# Nanobody mutations against a Bacillota acyl carrier protein

Target, acyl carrier protein from Bacillota: MTFDKLKAIIVEQFDVDEALVTPEADMQEDLGIDSLDVVDLIVIISEEFDIEIPDEAVDNIKTVGDIVAYIDSQQAE

Starting nanobody, numbered sequentially along the chain: EVQLVESGGGQVETGGSLRLSCQASGSGVSSYYFAWFRQRPGKEREFVATINARGDDTTYGSSVKGRFTISRDNAKSTVYLQMNSLKPEDTAVYYCYAYTVGGHSWGQGTQVTVSS

The two are predicted to dock like this:
């Protein structure tokens, strides 16, 4: 669920090849999404999943899997 | 960090079934997400399946959806990939992958060979 939703967002927003969006994919090296693009992605994710992603959490996000794990940690009670 | 050891690979005929295991050890295993990747001969590594920490949210690659099932047993720190209706194109080295915020680990891989 979370992974599927995130993949759809990344593909649509940044026109990335769907096959490249995997949990191990590096946002910059594998997907070509730079740090400014990551900021844009975080705004979209915050709205889509109704969560807050503070700046210090952004520093720990390098892969798609990092984002998936973070989203779920903010929604799991 | 966690260490991963895959097992259960082998040779099986088309239409057969096989179950892979990935045993995880280290600190915080129950909080990790897990995935299976595979690398077919002459191809780049491709995504097979992923499972969340609780084991209740799974996602599959389109080429395996409906045939493969990922599951986990947190009491045994083990992740499984049940492979049914196997085809020759499923022949690959299968890798276990563990991930969490800011951390990840790969297994060494286990060979699966599906004969005609």
């Amino acid at each position: 669920m979370t992974f599927d939703k995130l993949k759809a967002i990344i593909v649509e927003q940044f026109d990335v090849d769907e096959a490249l969006v995997t949990p191990e994919a590096d946002m910059q090296e594998d997907l070509g999404i730079d740090s400014l693009d990551v900021v844009d992605l975080i705004v979209i994710i915050s709205e889509e999943f109704d969560i807050e992603i503070p700046d210090e959490a952004v520093d720990n996000i390098k892969t798609v899997g990092d984002i998936v794990a973070y989203i779920d940690s903010q929604q799991a009670e | 960090e966690v260490q991963l050891v895959e097992s259960g690979g082998g040779q099986v005929e088309t239409g057969g079934s096989l179950r892979l295991s990935c045993q995880a050890s280290g600190s915080g295993v129950s909080s990790y997400y897990f995935a299976w990747f595979r690398q077919r001969p002459g191809k780049e590594r491709e995504f097979v399946a992923t499972i969340n920490a609780r084991g209740d949210d799974t996602t599959y690659g389109s080429s395996v959806k409906g045939r493969f099932t990922i599951s986990r047993d947190n009491a045994k720190s083990t992740v499984y990939l049940q492979m049914n209706s196997l085809k020759p194109e499923d022949t690959a080295v299968y890798y276990c992958y563990a991930y969490t915020v800011g951390g990840h680990s790969w297994g060494q891989g286990t060979q699966v060979t599906v004969s005609s």

The structures and outcomes described here are unverified predictions, computed rather than measured.

## CDR3 and the target's Pro23–Glu24 loop

The predicted affinity conferred by Y97N and V101W trailed far behind that of the parent sequence. In CDR3, Tyr97 had rested on the target's Pro23 and Glu24, and Val101 on its Ala69 and Tyr70. The mutant had no reliable pose, so either the lost ring or the bulky tryptophan could have been responsible.

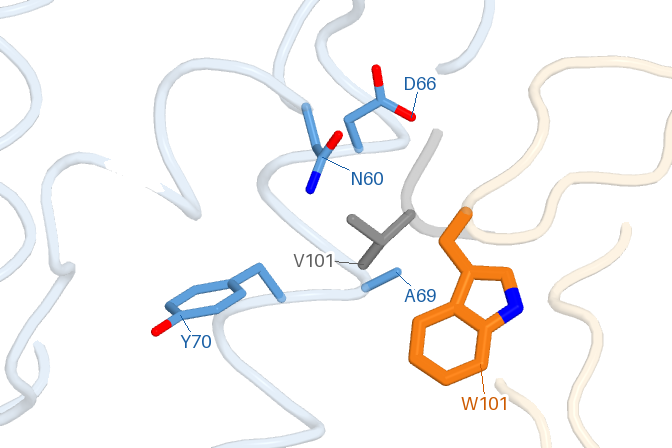
V101W overlaid on the parent's pose near Asn60, Asp66, Ala69 and Tyr70, with the old side chain gray, the new one orange and target residues blue. Only one of the repeated predictions is pictured each time, with dashes for its possible hydrogen bonds; the text counts only contacts that most of the models share.

Under T50S, Y97S and G102Y, modelled affinity moved sharply downward, and the binder could not be placed with confidence. Thr50 in CDR2 and Tyr97 had both met the target's Pro23, and serines offered less surface to cover it. Tyrosine may also have constrained the CDR3 backbone at Gly102, which had hydrogen-bonded to the target's Asp66.

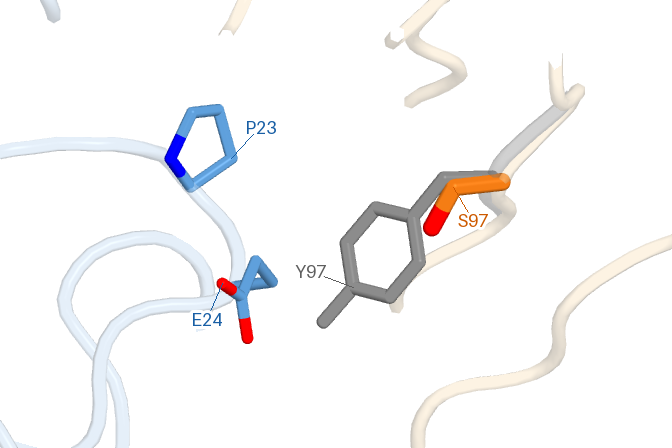
Y97S overlaid on the parent's pose beside the target's Pro23 and Glu24.

When G103A was applied, binding was predicted to strengthen, and this mutant became the parent sequence. The CDR3 position only grazed the target's Asp66, before and after, so contacts did not explain the gain. Alanine may have steadied the loop by limiting backbone freedom.

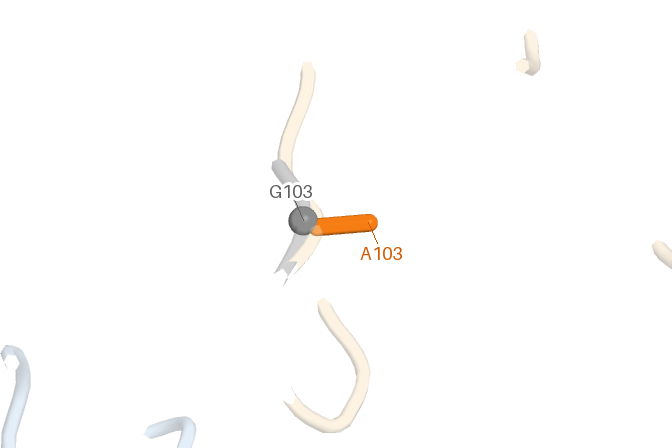
G103A, with no target residue near enough to draw.

## CDR1, CDR2 and the helix bearing Asp72

I'd call Y33N, R54H and V101R a heavy loser for predicted binding. Tyr33 in CDR1 had covered the target's Val68, Ala69 and Asp72, hydrogen-bonding to the aspartate, while Arg54 in CDR2 had no stable contact. No dependable pose emerged. Although the target is acidic, arginine at 101 may have suited the largely nonpolar Ala69–Tyr70 patch poorly.

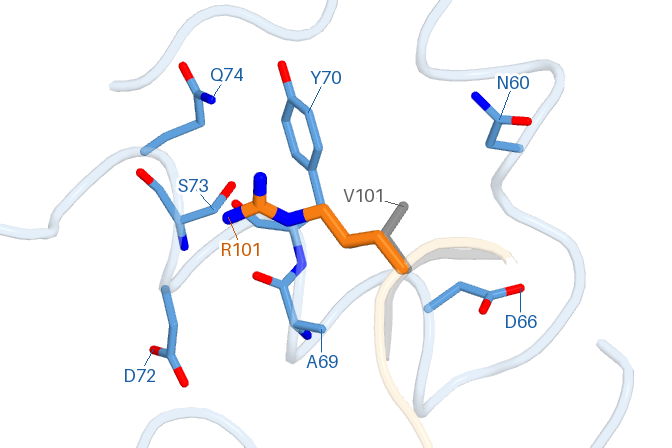
V101R overlaid on the parent's pose near the target's Asp66, Ala69, Tyr70 and Asp72.

For Y33L, R54L and Y99K, the direction of predicted binding was steeply downward, with no trustworthy pose. Leucine could not reproduce Tyr33's hydrogen bond, and the Arg54 change removed a positive charge. Tyr99 in CDR3 had lain against the target's Pro23 and Gly65, a surface probably better served by a flat ring than by a flexible, charged lysine.

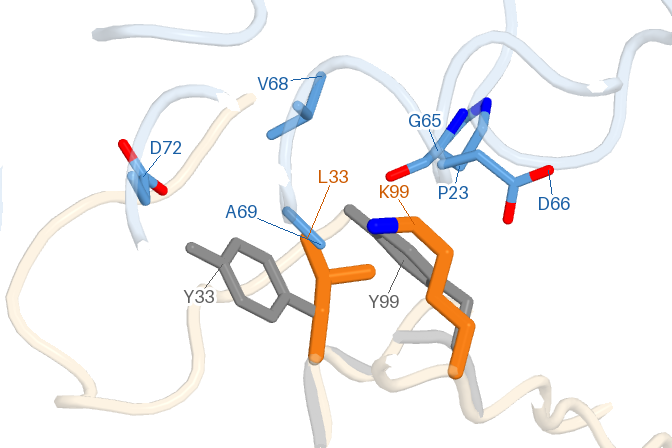
Y99K and Y33L overlaid on the parent's pose near the target's Pro23, Gly65, Val68 and Asp72.

In the model, Y33A, D57E and A103P appeared roughly neutral for binding, and the parent sequence was kept. Ala33 and Pro103 made no lasting contact, while Tyr99 gained one with the target's Val68. In CDR2, Glu57 kept the aspartate's packing on the target's Met1 and hydrogen-bonded to the Thr2 backbone, but lay near the like-charged Asp72. Gains and losses may have cancelled. Tyr33 was evidently dispensable in this combination.

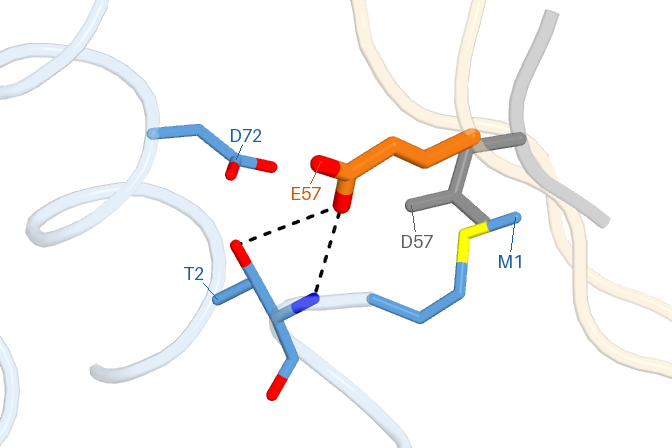
D57E beside the target's Met1, Thr2 and Asp72.

## The interface tyrosines

The computed affinity conferred by Y97I and Y99F fell well short of the parent sequence's. These tyrosines had shared the target's Pro23, with Tyr97 also reaching Glu24 and Tyr99 reaching Gly65. Both replacements were hydrophobic, yet the pose became uncertain, suggesting that ring shape at 97, a hydroxyl at either site, or both mattered.

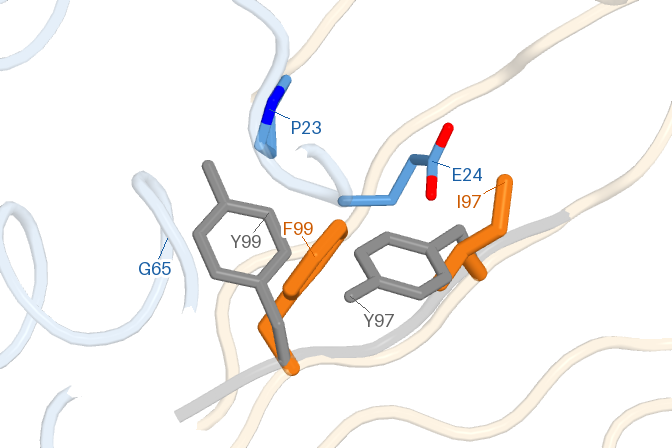
Y99F and Y97I overlaid on the parent's pose near the target's Pro23, Glu24 and Gly65.

Under Y33I, Y97S and G102R, predicted affinity dropped a long way, and no convincing complex formed. Isoleucine lacked Tyr33's hydroxyl for the target's Asp72, and serine lacked Tyr97's ring for Pro23. Arginine might have paired with the target's Asp66, but Gly102 had bound it through the backbone, an arrangement a side chain could disturb.

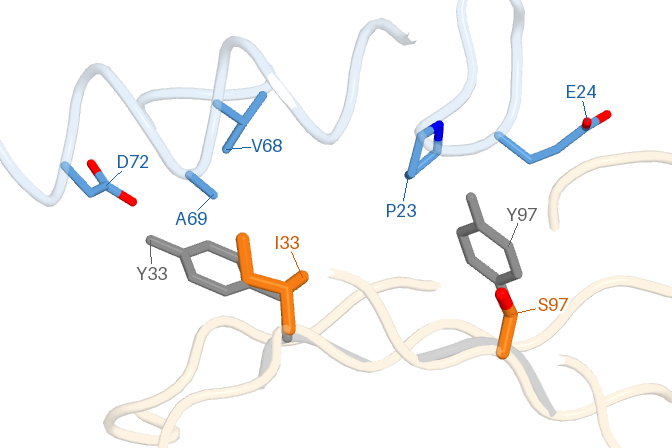
Y33I and Y97S overlaid on the parent's pose near the target's Pro23, Glu24, Ala69 and Asp72.

With Y33N, D57Y and Y99F applied, binding was expected to weaken greatly, and the pose was unresolved. The mutant gave up Tyr33's ring and put a large aromatic where Asp57 had met the target's Met1. Y99F removed only a hydroxyl, but its recurrence in a poor mutant left it suspect without isolating it.

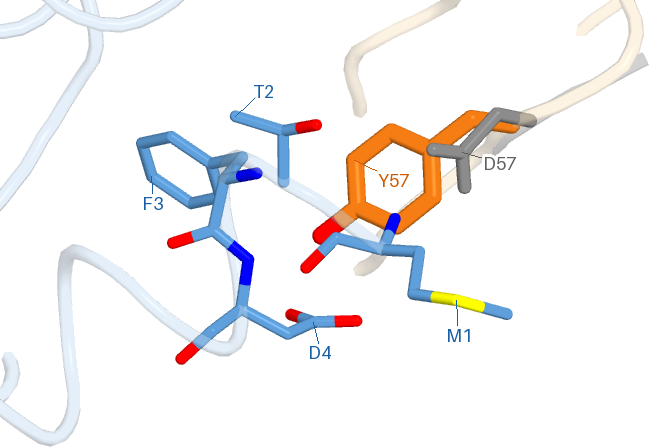
D57Y overlaid on the parent's pose beside the target's Met1, Thr2, Phe3 and Asp4.

I'd rate Y33F, Y97L and T100S a major loser for modelled binding. Phenylalanine kept the ring at 33 without the group that had bonded to the target's Asp72, and Thr100 in CDR3 had only brushed Asp66 and Ala69. No pose was credible. Since Tyr33 had been expendable once, losing Tyr97's ring from the target's Pro23 and Glu24 seemed the likeliest cause.

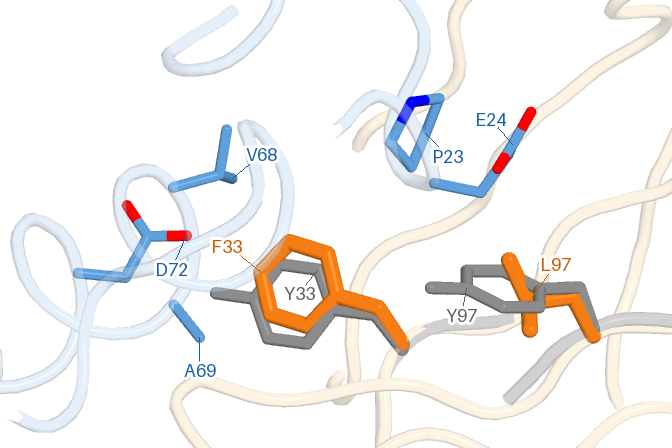
Y33F and Y97L overlaid on the parent's pose near the target's Pro23, Glu24, Val68 and Asp72.

## Around the target's Asp72 and N terminus

For Y33S, D56N and A103R, the direction of predicted binding was upward, and all three were carried into the parent sequence. Ser33 gave up the tyrosine's contacts, position 56 in CDR2 remained without a stable partner, and Arg103 only skimmed the target's Asp66.

CDR2 instead engaged the target's Asp72: Asn52 hydrogen-bonded to it, and Arg54 formed a salt bridge and a hydrogen bond to its backbone. Meanwhile, Thr50 left the target's Pro23, and Thr59 lost a hydrogen bond to Asp4. The small serine may have made room for CDR2, and the more positive net charge may have suited the acidic target, but neither effect was isolated.

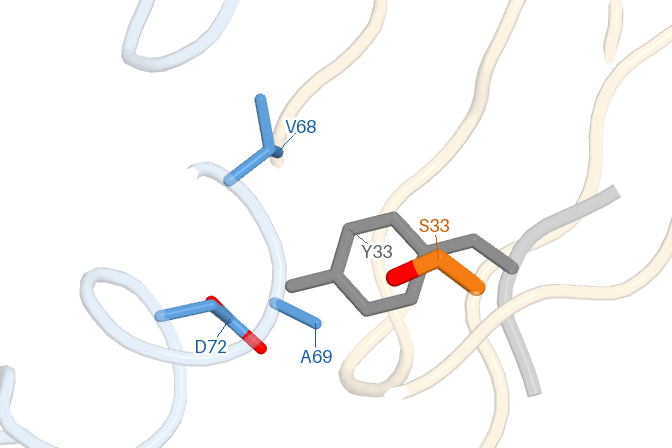
Y33S near the target's Val68, Ala69 and Asp72.

In the model, N52G, G102A and R103N appeared to compromise binding severely, leaving no reliable pose. Glycine removed the Asn52 side chain that had met the target's Asp72, and asparagine removed a positive charge near Asp66. Alanine, like tyrosine and arginine before it, may have disfavored the backbone shape that let Gly102 bond to Asp66.

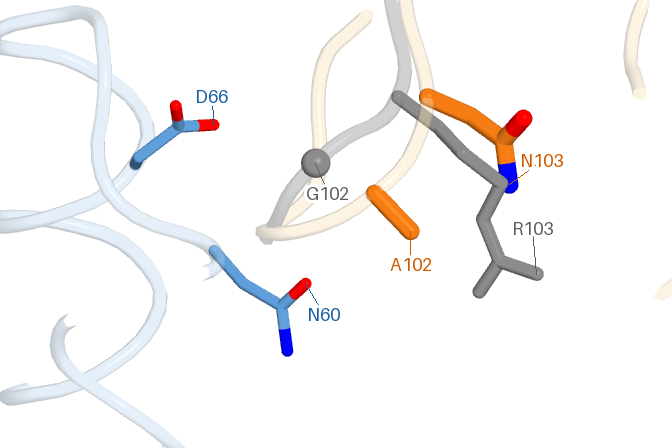
G102A and R103N overlaid on the parent's pose near the target's Asn60 and Asp66.

The expected affinity conferred by R54I, D57P and Y99R lagged far behind the parent sequence's, and the binder's placement was uncertain. Isoleucine could not replace Arg54's salt bridge to the target's Asp72, nor could proline be expected to mimic Asp57 at Met1 and Thr2. Arginine at 99 put charge against the target's uncharged Pro23, Gly65 and Val68. Any of these could have contributed.

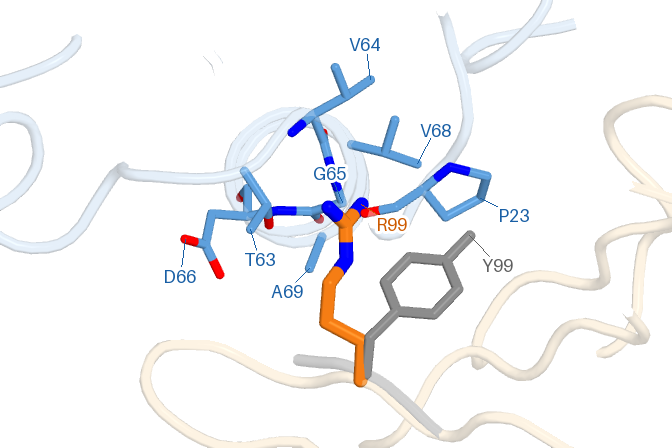
Y99R overlaid on the parent's pose near the target's Pro23, Gly65, Asp66 and Val68.

Under R54N and D57A, computed affinity moved strongly downward. Asn54 lost the arginine's salt bridge and backbone hydrogen bond to the target's Asp72, and merely grazed Ala76. Ala57 lost the bond to the target's Thr2 backbone and hardly reached Met1. Asn52 also let go of Asp72, so the shorter side chains appeared to have loosened this whole polar edge.

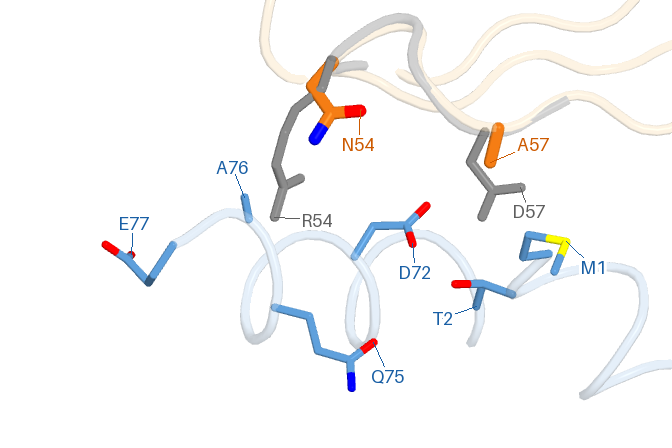
R54N and D57A near the target's Met1, Thr2, Asp72 and Ala76.

## CDR3 and the edges of the interface

When Y99H and T100P were applied, binding was predicted to weaken markedly, with no settled pose. Histidine offered a smaller, more polar ring than Tyr99 to the target's Pro23, Gly65 and Val68. Thr100 had made only glancing contact with Asp66 and Ala69, but proline there could have distorted the loop between Tyr99 and Val101.

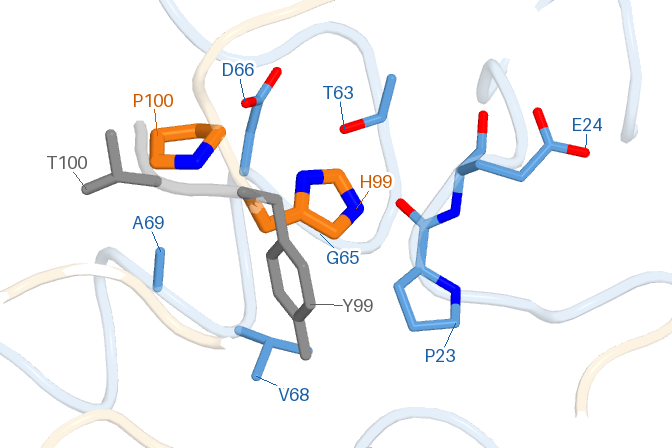
Y99H and T100P overlaid on the parent's pose near the target's Pro23, Gly65, Asp66 and Ala69.

I'd call T59Y, T100Q and V101Y a loser by a wide margin for predicted binding. In CDR2, Tyr59 kept the threonine's contacts with the target's Phe3 and Asp4, and added packing and a hydrogen bond at Lys7. Gln100 stayed peripheral. Tyr101 retained the target's Tyr70, reached Asn60 and Asp66, and packed against Ala57 while bonding to its backbone, but abandoned Ala69.

The binder's Phe47 and Thr50 also lost the target's Phe3. The larger side chains may have won new contacts at the expense of the existing fit.

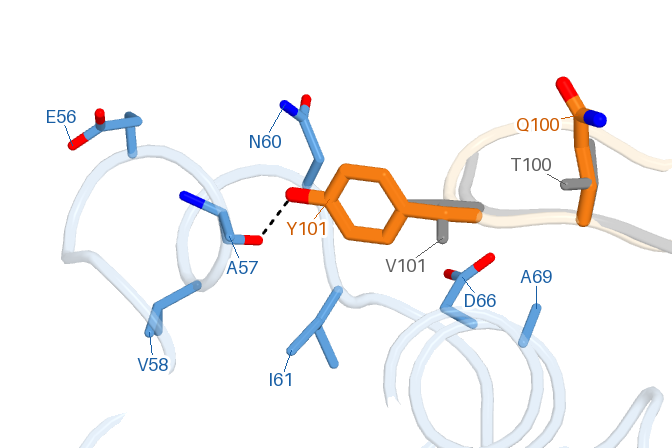
V101Y and T100Q near the target's Ala57, Asn60, Asp66 and Ala69.

For S31R and T58Y, modelled binding headed upward, and both mutations joined the parent sequence. Position 31 in CDR1 had no consistent contact as serine or arginine, and position 58 in CDR2 only brushed the target's Met1 as threonine or tyrosine. These contacts did not account for the gain, although added positive charge may have helped at a distance.

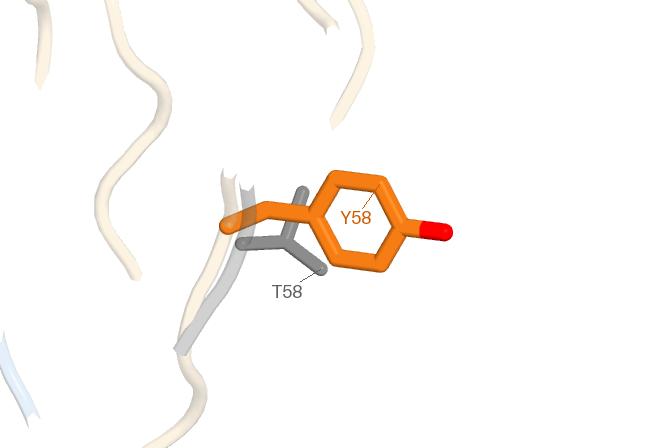
T58Y, with no target residue close enough to show.

In the model, R54Y and Y97P appeared to damage binding badly, and no pose could be trusted. In this parent sequence, Arg54 lay against the target's Glu77, where tyrosine would forfeit a complementary charge. Proline removed Tyr97's aromatic ring from the target's Pro23 and Glu24, and may have strained the base of CDR3.

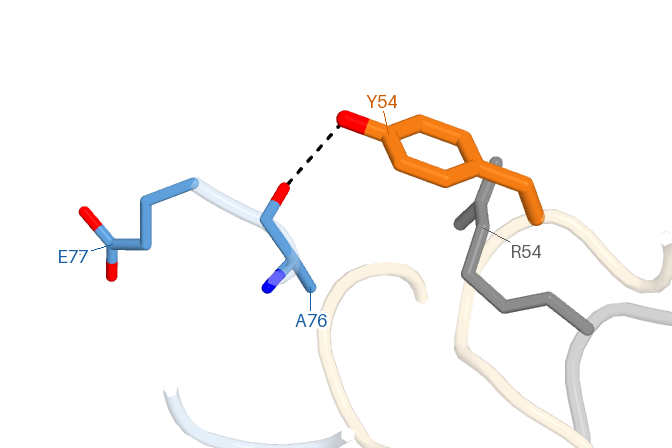
R54Y overlaid on the parent's pose beside the target's Ala76 and Glu77.

## What the target wants from a binder

The best design carried S31R, Y33S, D56N, T58Y and G103R. It was predicted to bind far better than the starting nanobody, with a confidently modelled interface.

Final sequence: EVQLVESGGGQVETGGSLRLSCQASGSGVSRYSFAWFRQRPGKEREFVATINARGNDYTYGSSVKGRFTISRDNAKSTVYLQMNSLKPEDTAVYYCYAYTVGRHSWGQGTQVTVSS

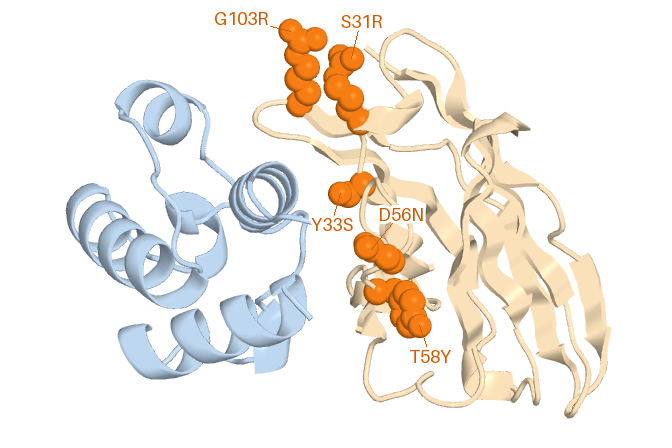
The final complex, with the target pale blue, the binder pale orange and side chains that differ from the start as orange spheres.

The predictions favored aromatic cover over the target's Thr22–Glu24 loop, supplied by Tyr97 and Tyr99 with framework Phe37, Phe47 and Trp106. They also favored compact Val101 against the target's Ala69 and Tyr70, and Gly102 for the backbone bond to Asp66. Every mutant that altered Tyr97, Tyr99, Val101 or Gly102 fared far worse, though always with other mutations present.

In CDR2, the predictions favored keeping Thr50 and Thr59 against the target's Phe3, and a hydrogen-bonding carboxylate at 57 beside Met1 and Thr2, despite the nearby Asp72. Arginine was preferred at 54, although its partner varied: the final model placed it on the target's Glu77, without the earlier Asn52 and Arg54 bonds to Asp72.

Position 33 could be small, and the predicted gains came with mutations at the margins, often adding positive charge. The models argued against putting charge on the central nonpolar patches, enlarging Val101 or Gly102, and shortening Arg54 and Asp57 together.